# Substitutions in a nanobody against a Moraxella YdaS family protein

The surface this nanobody covers lies on a YdaS family helix-turn-helix protein from Moraxella. It is formed mainly by two helices and the loops that follow them, and it mixes hydrophobic side chains with charged groups and exposed backbone.

Target sequence: MNYQEKYRQLSELFDTQQAMANALGCSQPLVWKLINGKVYMSAHIAIRAEYVTNGKFKAVDLCPRLAEIEKMKAPSGN

Starting nanobody: QVQLQESGGGLVQAGGSLRLSCAASRSKYKIRYMNWYRQPPGMQRELVATIFINGRTEYADSVKGRFTISRDRARNTVYLQMNSLKPEDTGVYYCNANVLLRGEVKAQQYWGQGTQVTVSS

In silico complex, binder last:
């Protein structure tokens, strides 16, 4: 999974990094770090991104910890 | 508010082609991405293709290589070119626009009424 590429793709929905930060409820410096591959999204921010984008970007595809947790769930779980 | 008008559906033999159109009303809000969905008989609606504001496209595996989503910015219209059609492609096709406003918590969605595509064997 290339998380940086997913963060760059998500950023394309916003006019500016500040707009993305506002939508995700985080700081613009954090958005910069995400897009430049310096950090991974926390679960909270990833879930918010999924909500904001109506599921176009899935939290499990944005956050490594959620991806690991999802592997532990039953096949029909959420 | 964005209004969407679909056209181009119809009856076609397997192996044939159709081009669907989705004309969007002009609005002060920018559409950030457009989707085509389809609902096969007796099944749930499924995502077929997406075109993003920067022109990047995504496709469901079942249609990749056969369908092409494209945009005419001057006409504010998105197209779905459907080639090598199969009976499994039969369903009602819906256009869906997603608008992300500054300060909004969630993208607003707008839907067309749908256009029927029937592929006979």
């Amino acid at each position: 999974m290339n998380y940086q590429e997913k963060y760059r793709q998500l950023s394309e929905l916003f006019d500016t990094q500040q707009a993305m930060a506002n939508a995700l409820g985080c700081s613009q410096p954090l958005v910069w770090k995400l897009i430049n591959g310096k950090v991974y999204m926390s679960a909270h921010i990833a879930i918010r991104a999924e909500y904001v984008t109506n599921g176009k970007f899935k939290a499990v595809d944005l956050c490594p910890r959620l991806a690991e947790i999802e592997k532990m769930k039953a096949p029909s779980g959420n | 508010q964005v209004q969407l008008q679909e056209s181009g559906g119809g009856l076609v033999q397997a192996g044939g082609s159709l081009r669907l159109s989705c004309a969007a009303s002009r609005s002060k809000y920018k559409i950030r991405y457009m989707n085509w969905y389809r609902q096969p008989p007796g099944m749930q609606r499924e995502l077929v293709a997406t075109i993003f504001i920067n022109g990047r496209t995504e496709y469901a595996d079942s249609v990749k290589g056969r369908f092409t989503i494209s945009r005419d910015r001057a006409r504010n219209t998105v197209y779905l070119q459907m080639n090598s059609l199969k009976p499994e492609d039969t369903g009602v096709y819906y256009c869906n626009a997603n608008v992300l406003l500054r300060g909004e918590v969630k993208a607003q969605q707008y839907w067309g009424q749908g256009t029927q595509v029937t592929v006979s064997s």

Residues are numbered sequentially along each chain, not by an antibody scheme. All structures and binding effects here come from model predictions, and experiments might show something different.

One stretch of the target surface runs from Gln9 to Asp15, and the other from Tyr51 to Lys56. All three of the binder's complementarity-determining regions (CDRs) reach this site. Each mutant is made from the reference, the best design so far, and compared with it. The starting nanobody is the first reference.

Mutant 1. L100Q, in CDR3, is predicted to be severely damaging. Binder Leu100 rests against target Leu13 and Phe14, whereas the mutant cannot be placed on the target with confidence. Glutamine is similar in size to leucine, so the likely problem is a polar amide facing a hydrophobic patch.

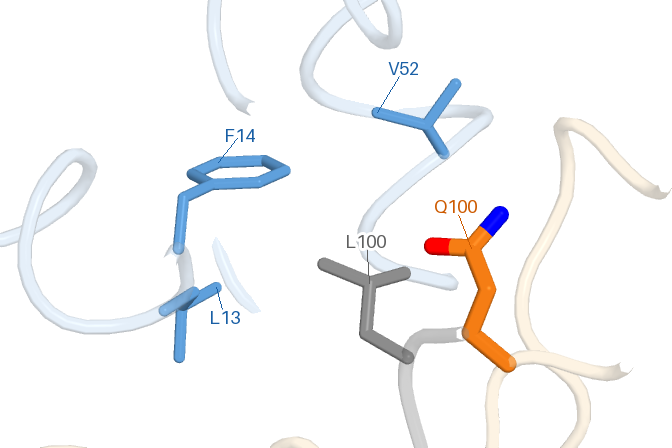
L100Q beside target Leu13, Phe14 and Val52, with the old side chain in gray, the new one in orange and target residues in blue. Throughout, dashed lines are the polar contacts of just the one model drawn; the text follows the consensus of the predictions, so the two can differ.

Mutant 2. With K106M, also in CDR3, predicted affinity falls sharply. Binder Lys106 lies against target Tyr51 and Asn54 and hydrogen-bonds to the latter. No reliable binding arrangement emerges with methionine, which keeps a long, flexible chain but lacks the charged amino group. That suggests the lysine's polar tip matters.

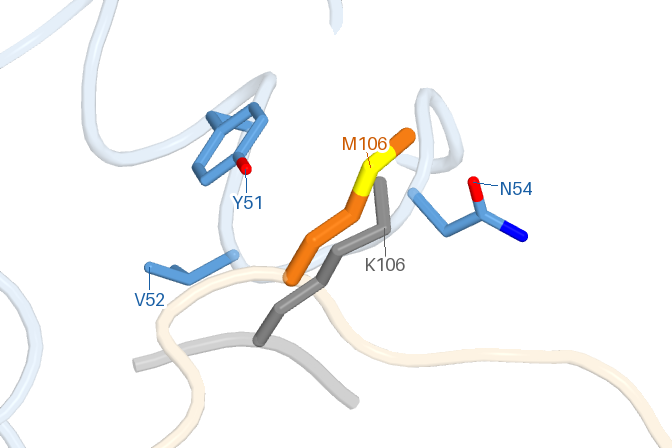
K106M with target Tyr51, Val52 and Asn54.

Mutant 3. T50H+K106F is predicted to be very damaging. In the reference, Thr50 of CDR2 hydrogen-bonds to target Lys56, and binder Lys106 to target Asn54. Histidine may crowd the first site, and phenylalanine's side chain cannot donate the second bond. The mutant's placement is uncertain, however, and the two effects cannot be separated.

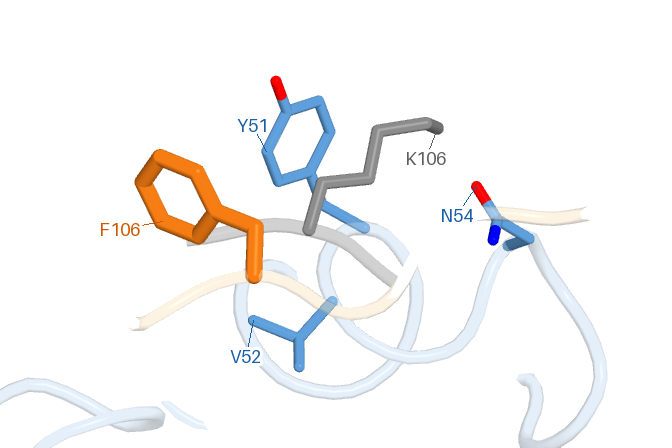
K106F, overlaid on the reference pose, with target Tyr51, Val52 and Asn54.

Mutant 4. With Y29D+R32K, both in CDR1, predicted affinity rises. Like the arginine before it, binder Lys32 touches target Leu13 and forms a salt bridge with target Asp15, but it adds a hydrogen bond to the Leu13 backbone. Binder position 29 has no persistent target contact before or after, and binder Lys106 stops packing against target Asn54. The new bond is a plausible source of the gain, though neither substitution is tested alone. Both carry forward in the new reference.

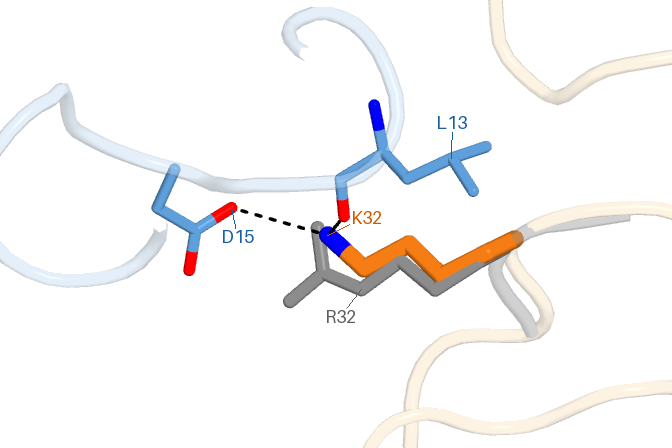
R32K with target Leu13 and Asp15.

Mutant 5. Predicted affinity falls steeply for N35W+R56S. Asn35 in CDR1 hydrogen-bonds to target Lys56, and Arg56 in CDR2 leans on target Gln9. The mutant finds no dependable position. Tryptophan may be too bulky beside the target's lysine, serine may be too short to reach the glutamine, or both.

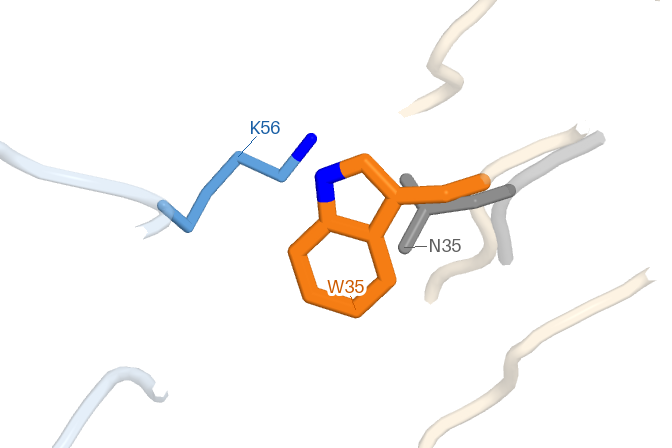
N35W, superimposed on the reference pose, near target Lys56.

Mutant 6. R56Q alone is predicted to be damaging. Binder Gln56 gives up arginine's contact with target Gln9 and only grazes target Arg65 as the nanobody shifts. Hydrogen bonds disappear between binder Lys32 and the target Leu13 backbone, binder Asn35 and target Lys56, and binder Asn54 and target Glu12. The arginine therefore seems to help hold an orientation on which other contacts depend.

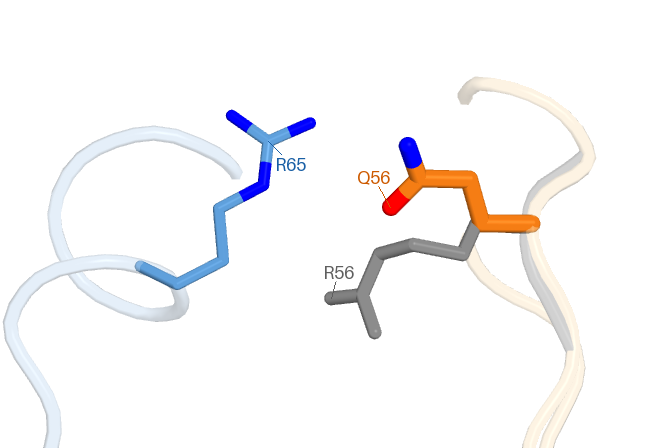
R56Q near target Arg65, with the reference binder overlaid on the mutant's pose.

Mutant 7. Y33R+N98I, spanning CDR1 and CDR3, is predicted to be highly damaging. Binder Tyr33 links both stretches of the site, touching target Leu13 and Lys56 and hydrogen-bonding to the backbone of target Thr53. Binder Asn98 hydrogen-bonds to target Asn54. No trustworthy complex emerges for the mutant. Arginine would bring positive charge near the target's lysine, and isoleucine's side chain cannot hydrogen-bond, so either could contribute.

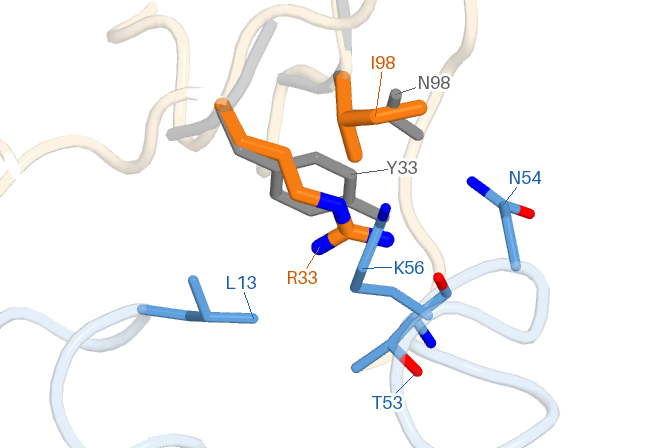
Y33R+N98I, placed on the reference pose, with target Leu13, Thr53, Asn54 and Lys56.

Mutant 8. For Y33V+A107G, predicted affinity falls a long way, and the binding geometry becomes uncertain. Valine lacks the reach and hydroxyl of binder Tyr33. Ala107 in CDR3 uses its backbone to hydrogen-bond with target Asn54 and the backbone of target Val52. Glycine could still make those bonds, but its flexibility may loosen the loop. This pair does not reveal each substitution's share of the loss.

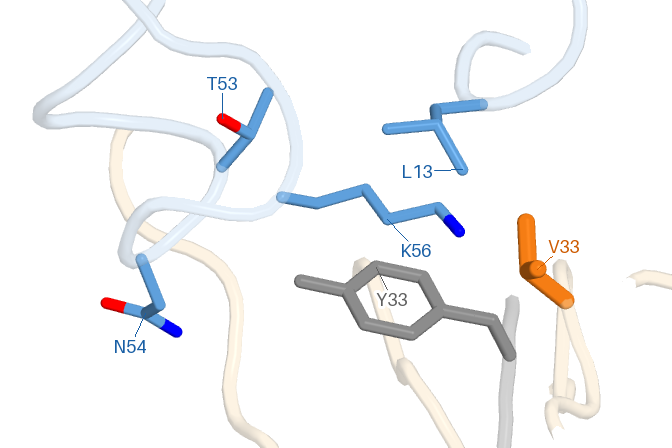
Y33V among target Leu13, Thr53, Asn54 and Lys56.

Mutant 9. T50Y is predicted to be strongly damaging. Binder Thr50 offers target Lys56 a hydrogen bond from a short side chain, and with tyrosine the nanobody has no clear placement. Tyrosine also has a hydroxyl, but holds it much farther out, on a ring that probably does not fit here.

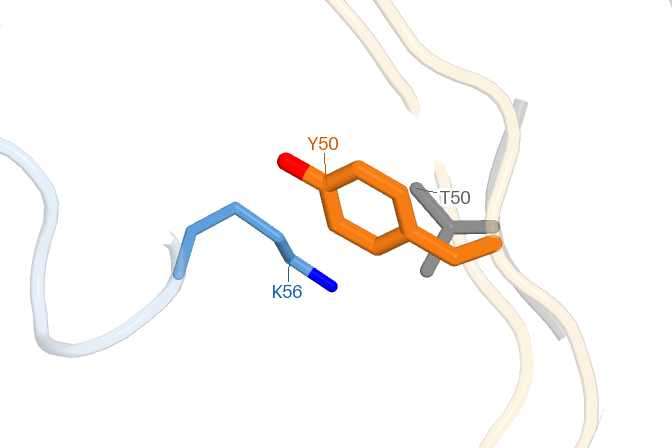
T50Y, overlaid on the reference pose, beside target Lys56.

Mutant 10. R56Y makes predicted affinity fall drastically. Binder Arg56 contacts target Gln9 in the reference, while the mutant's contacts cannot be assigned reliably. A rigid, neutral ring is apparently a poor replacement for a flexible, charged chain. Glutamine also fares badly here, so arginine's charge or reach may matter.

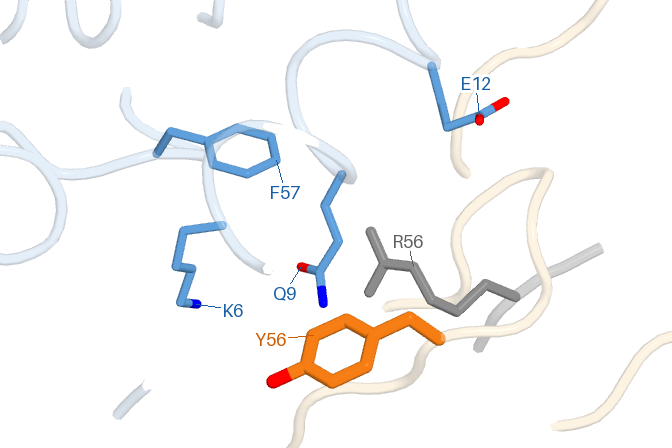
R56Y with target Lys6, Gln9, Glu12 and Phe57.

Mutant 11. Y33W+F52L is predicted to be damaging. Binder Trp33 lies against target Leu13, Thr53 and Lys56 but lacks tyrosine's bond to the Thr53 backbone. In CDR2, Phe52 rests on target Lys56, whereas Leu52 only brushes target Gln9, Leu13 and Lys56. Binder Glu58 gains a salt bridge to target Lys56, and binder Lys106 regains packing against target Asn54. Meanwhile, binder Asn35 and Thr50 lose their hydrogen bonds to target Lys56, as does binder Asn98 to target Asn54. The gains seem not to repay the lost bonds, whichever substitution is responsible.

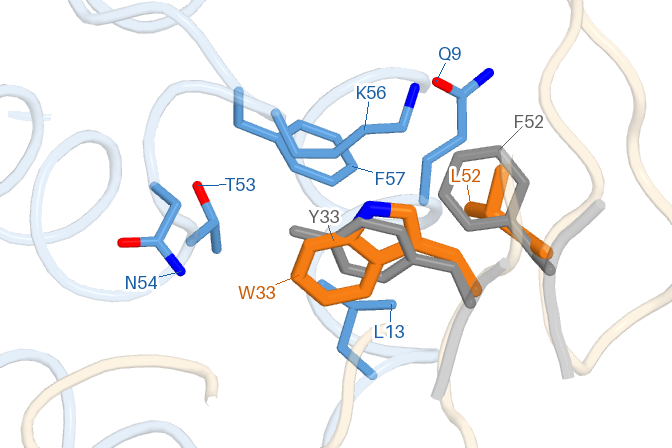
Y33W+F52L with target Gln9, Leu13, Thr53, Asn54, Lys56 and Phe57.

Mutant 12. Predicted affinity falls heavily with K106M+Q109L, both in CDR3. In this reference, binder Lys106 lies along target Tyr51 and Val52, hydrogen-bonding to the Tyr51 backbone and to target Asn54, which binder Gln109 also touches. The mutant yields no convincing complex. K106M alone is similarly harmful in mutant 2, so it may be enough to explain this result.

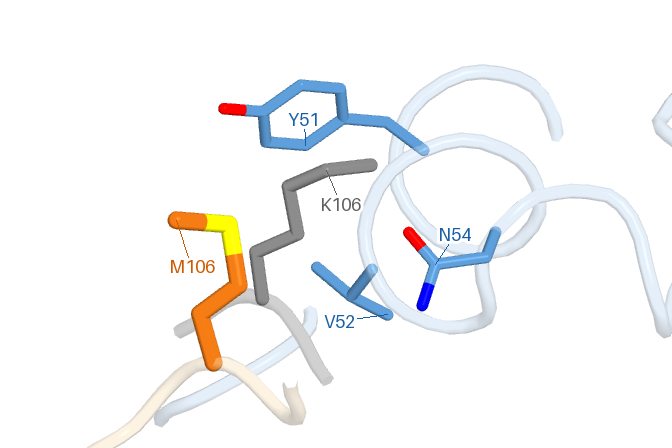
K106M, superimposed on the reference pose, with target Tyr51, Val52 and Asn54.

Mutant 13. Y33I is predicted to be severely damaging. It removes the ring that meets target Leu13 and Lys56, along with the hydroxyl, and leaves the nanobody without a well-defined position. This single substitution suggests that hydrophobicity alone is not enough at binder position 33.

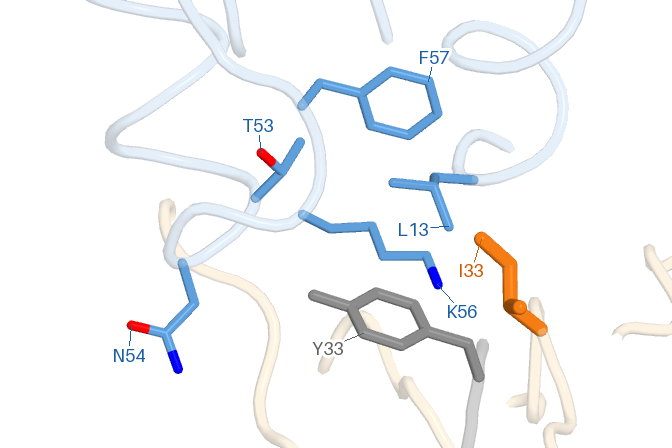
Y33I with target Leu13, Thr53, Asn54, Lys56 and Phe57.

Mutant 14. With A107L, predicted affinity rises sharply. Binder Leu107 keeps alanine's backbone hydrogen bonds to target Val52 and Asn54, and its longer side chain now settles against target Thr53. The gain probably comes from burying more surface while leaving those bonds intact. This mutant becomes the reference.

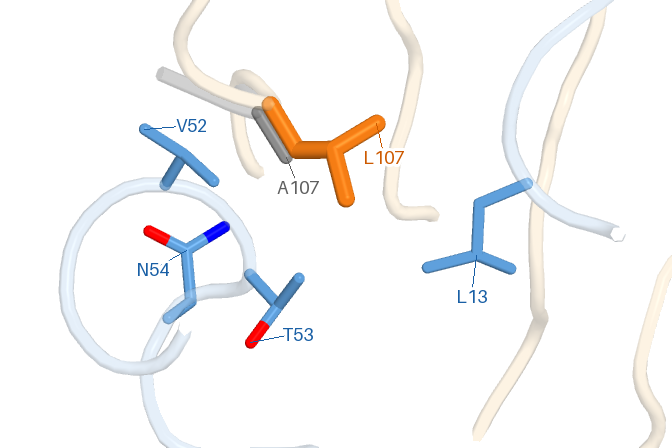
A107L with target Leu13, Val52, Thr53 and Asn54.

Mutant 15. Y33H+R56P is predicted to be very damaging. Binder His33 still touches target Lys56 but loses target Leu13 and the bond to the target Thr53 backbone. Binder Pro56 has no lasting contact to replace arginine's with target Gln9, and binder Lys32 loses its bond to the Leu13 backbone. New packing, of binder Thr50 against target Lys56 and binder Asn54 against target Glu12, apparently cannot compensate. Both substitutions may contribute.

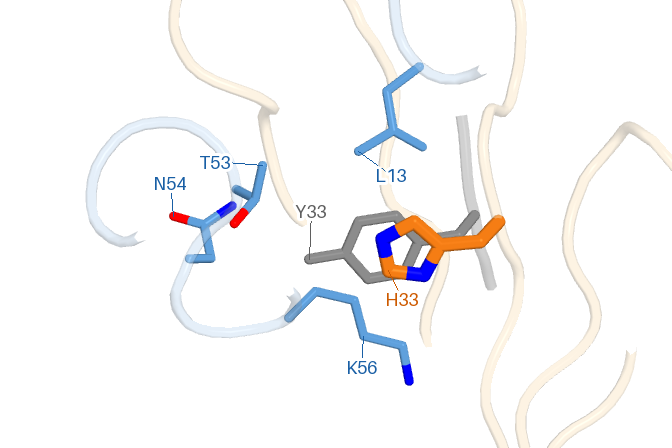
Y33H with target Leu13, Thr53, Asn54 and Lys56.

Mutant 16. Y33R+R56Q brings a large fall in predicted affinity. It replaces the binder tyrosine that spans target Leu13, Thr53 and Lys56 and the arginine that meets target Gln9, and no reliable placement remains. R56Q is already unfavorable alone, and repulsion between binder Arg33 and target Lys56 may add to the cost.

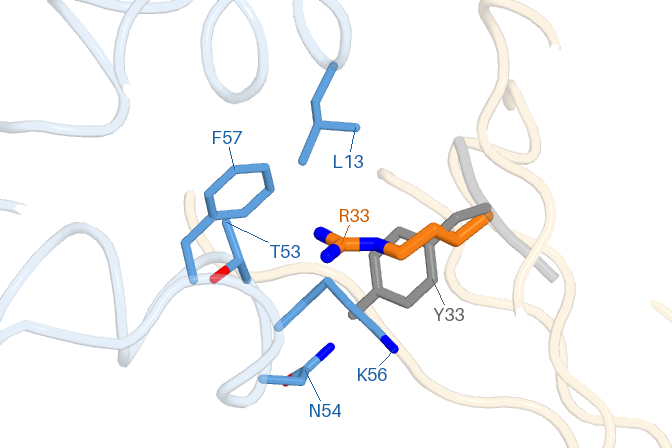
Y33R, placed on the reference pose, with target Leu13, Thr53, Asn54, Lys56 and Phe57.

The best design overall is mutant 14, which carries Y29D+R32K+A107L. Its interface is modelled with confidence, and its predicted affinity is far above that of the starting nanobody.

Final sequence: QVQLQESGGGLVQAGGSLRLSCAASRSKDKIKYMNWYRQPPGMQRELVATIFINGRTEYADSVKGRFTISRDRARNTVYLQMNSLKPEDTGVYYCNANVLLRGEVKLQQYWGQGTQVTVSS

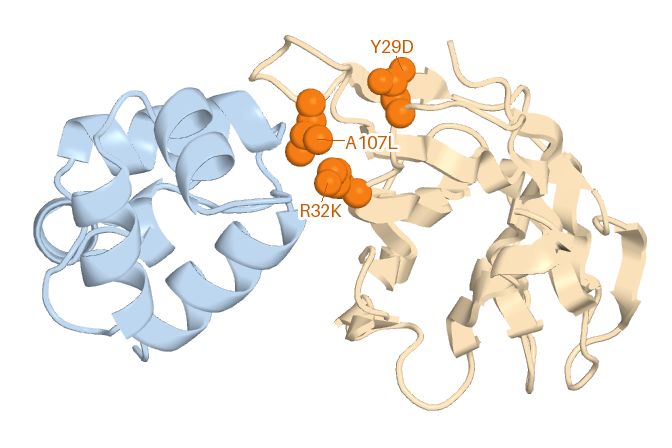
The whole final complex, with the target in pale blue, the binder in pale orange and the side chains of Y29D+R32K+A107L as orange spheres.

Against this target, the predictions favor a binder that covers the hydrophobic Leu13 and Phe14 while satisfying the polar groups from Tyr51 to Lys56. On the binder, that means leucine at 100, tyrosine's ring and hydroxyl at 33, and lysine at 106 for both packing and hydrogen bonding. They also favor arginine at binder position 56, which seems to steady the orientation, and leucine at 107, which adds packing to a residue already held by its backbone.

With less direct support, the predictions favor binder Lys32 beside target Asp15, and an arrangement around target Lys56 of small polar side chains at binder positions 35 and 50 with phenylalanine at 52. They disfavor bulky rings at 35 and 50, a polar side chain at 100, and replacements that give up the existing hydrogen bonds to the target's Asn54, Lys56 or nearby backbone.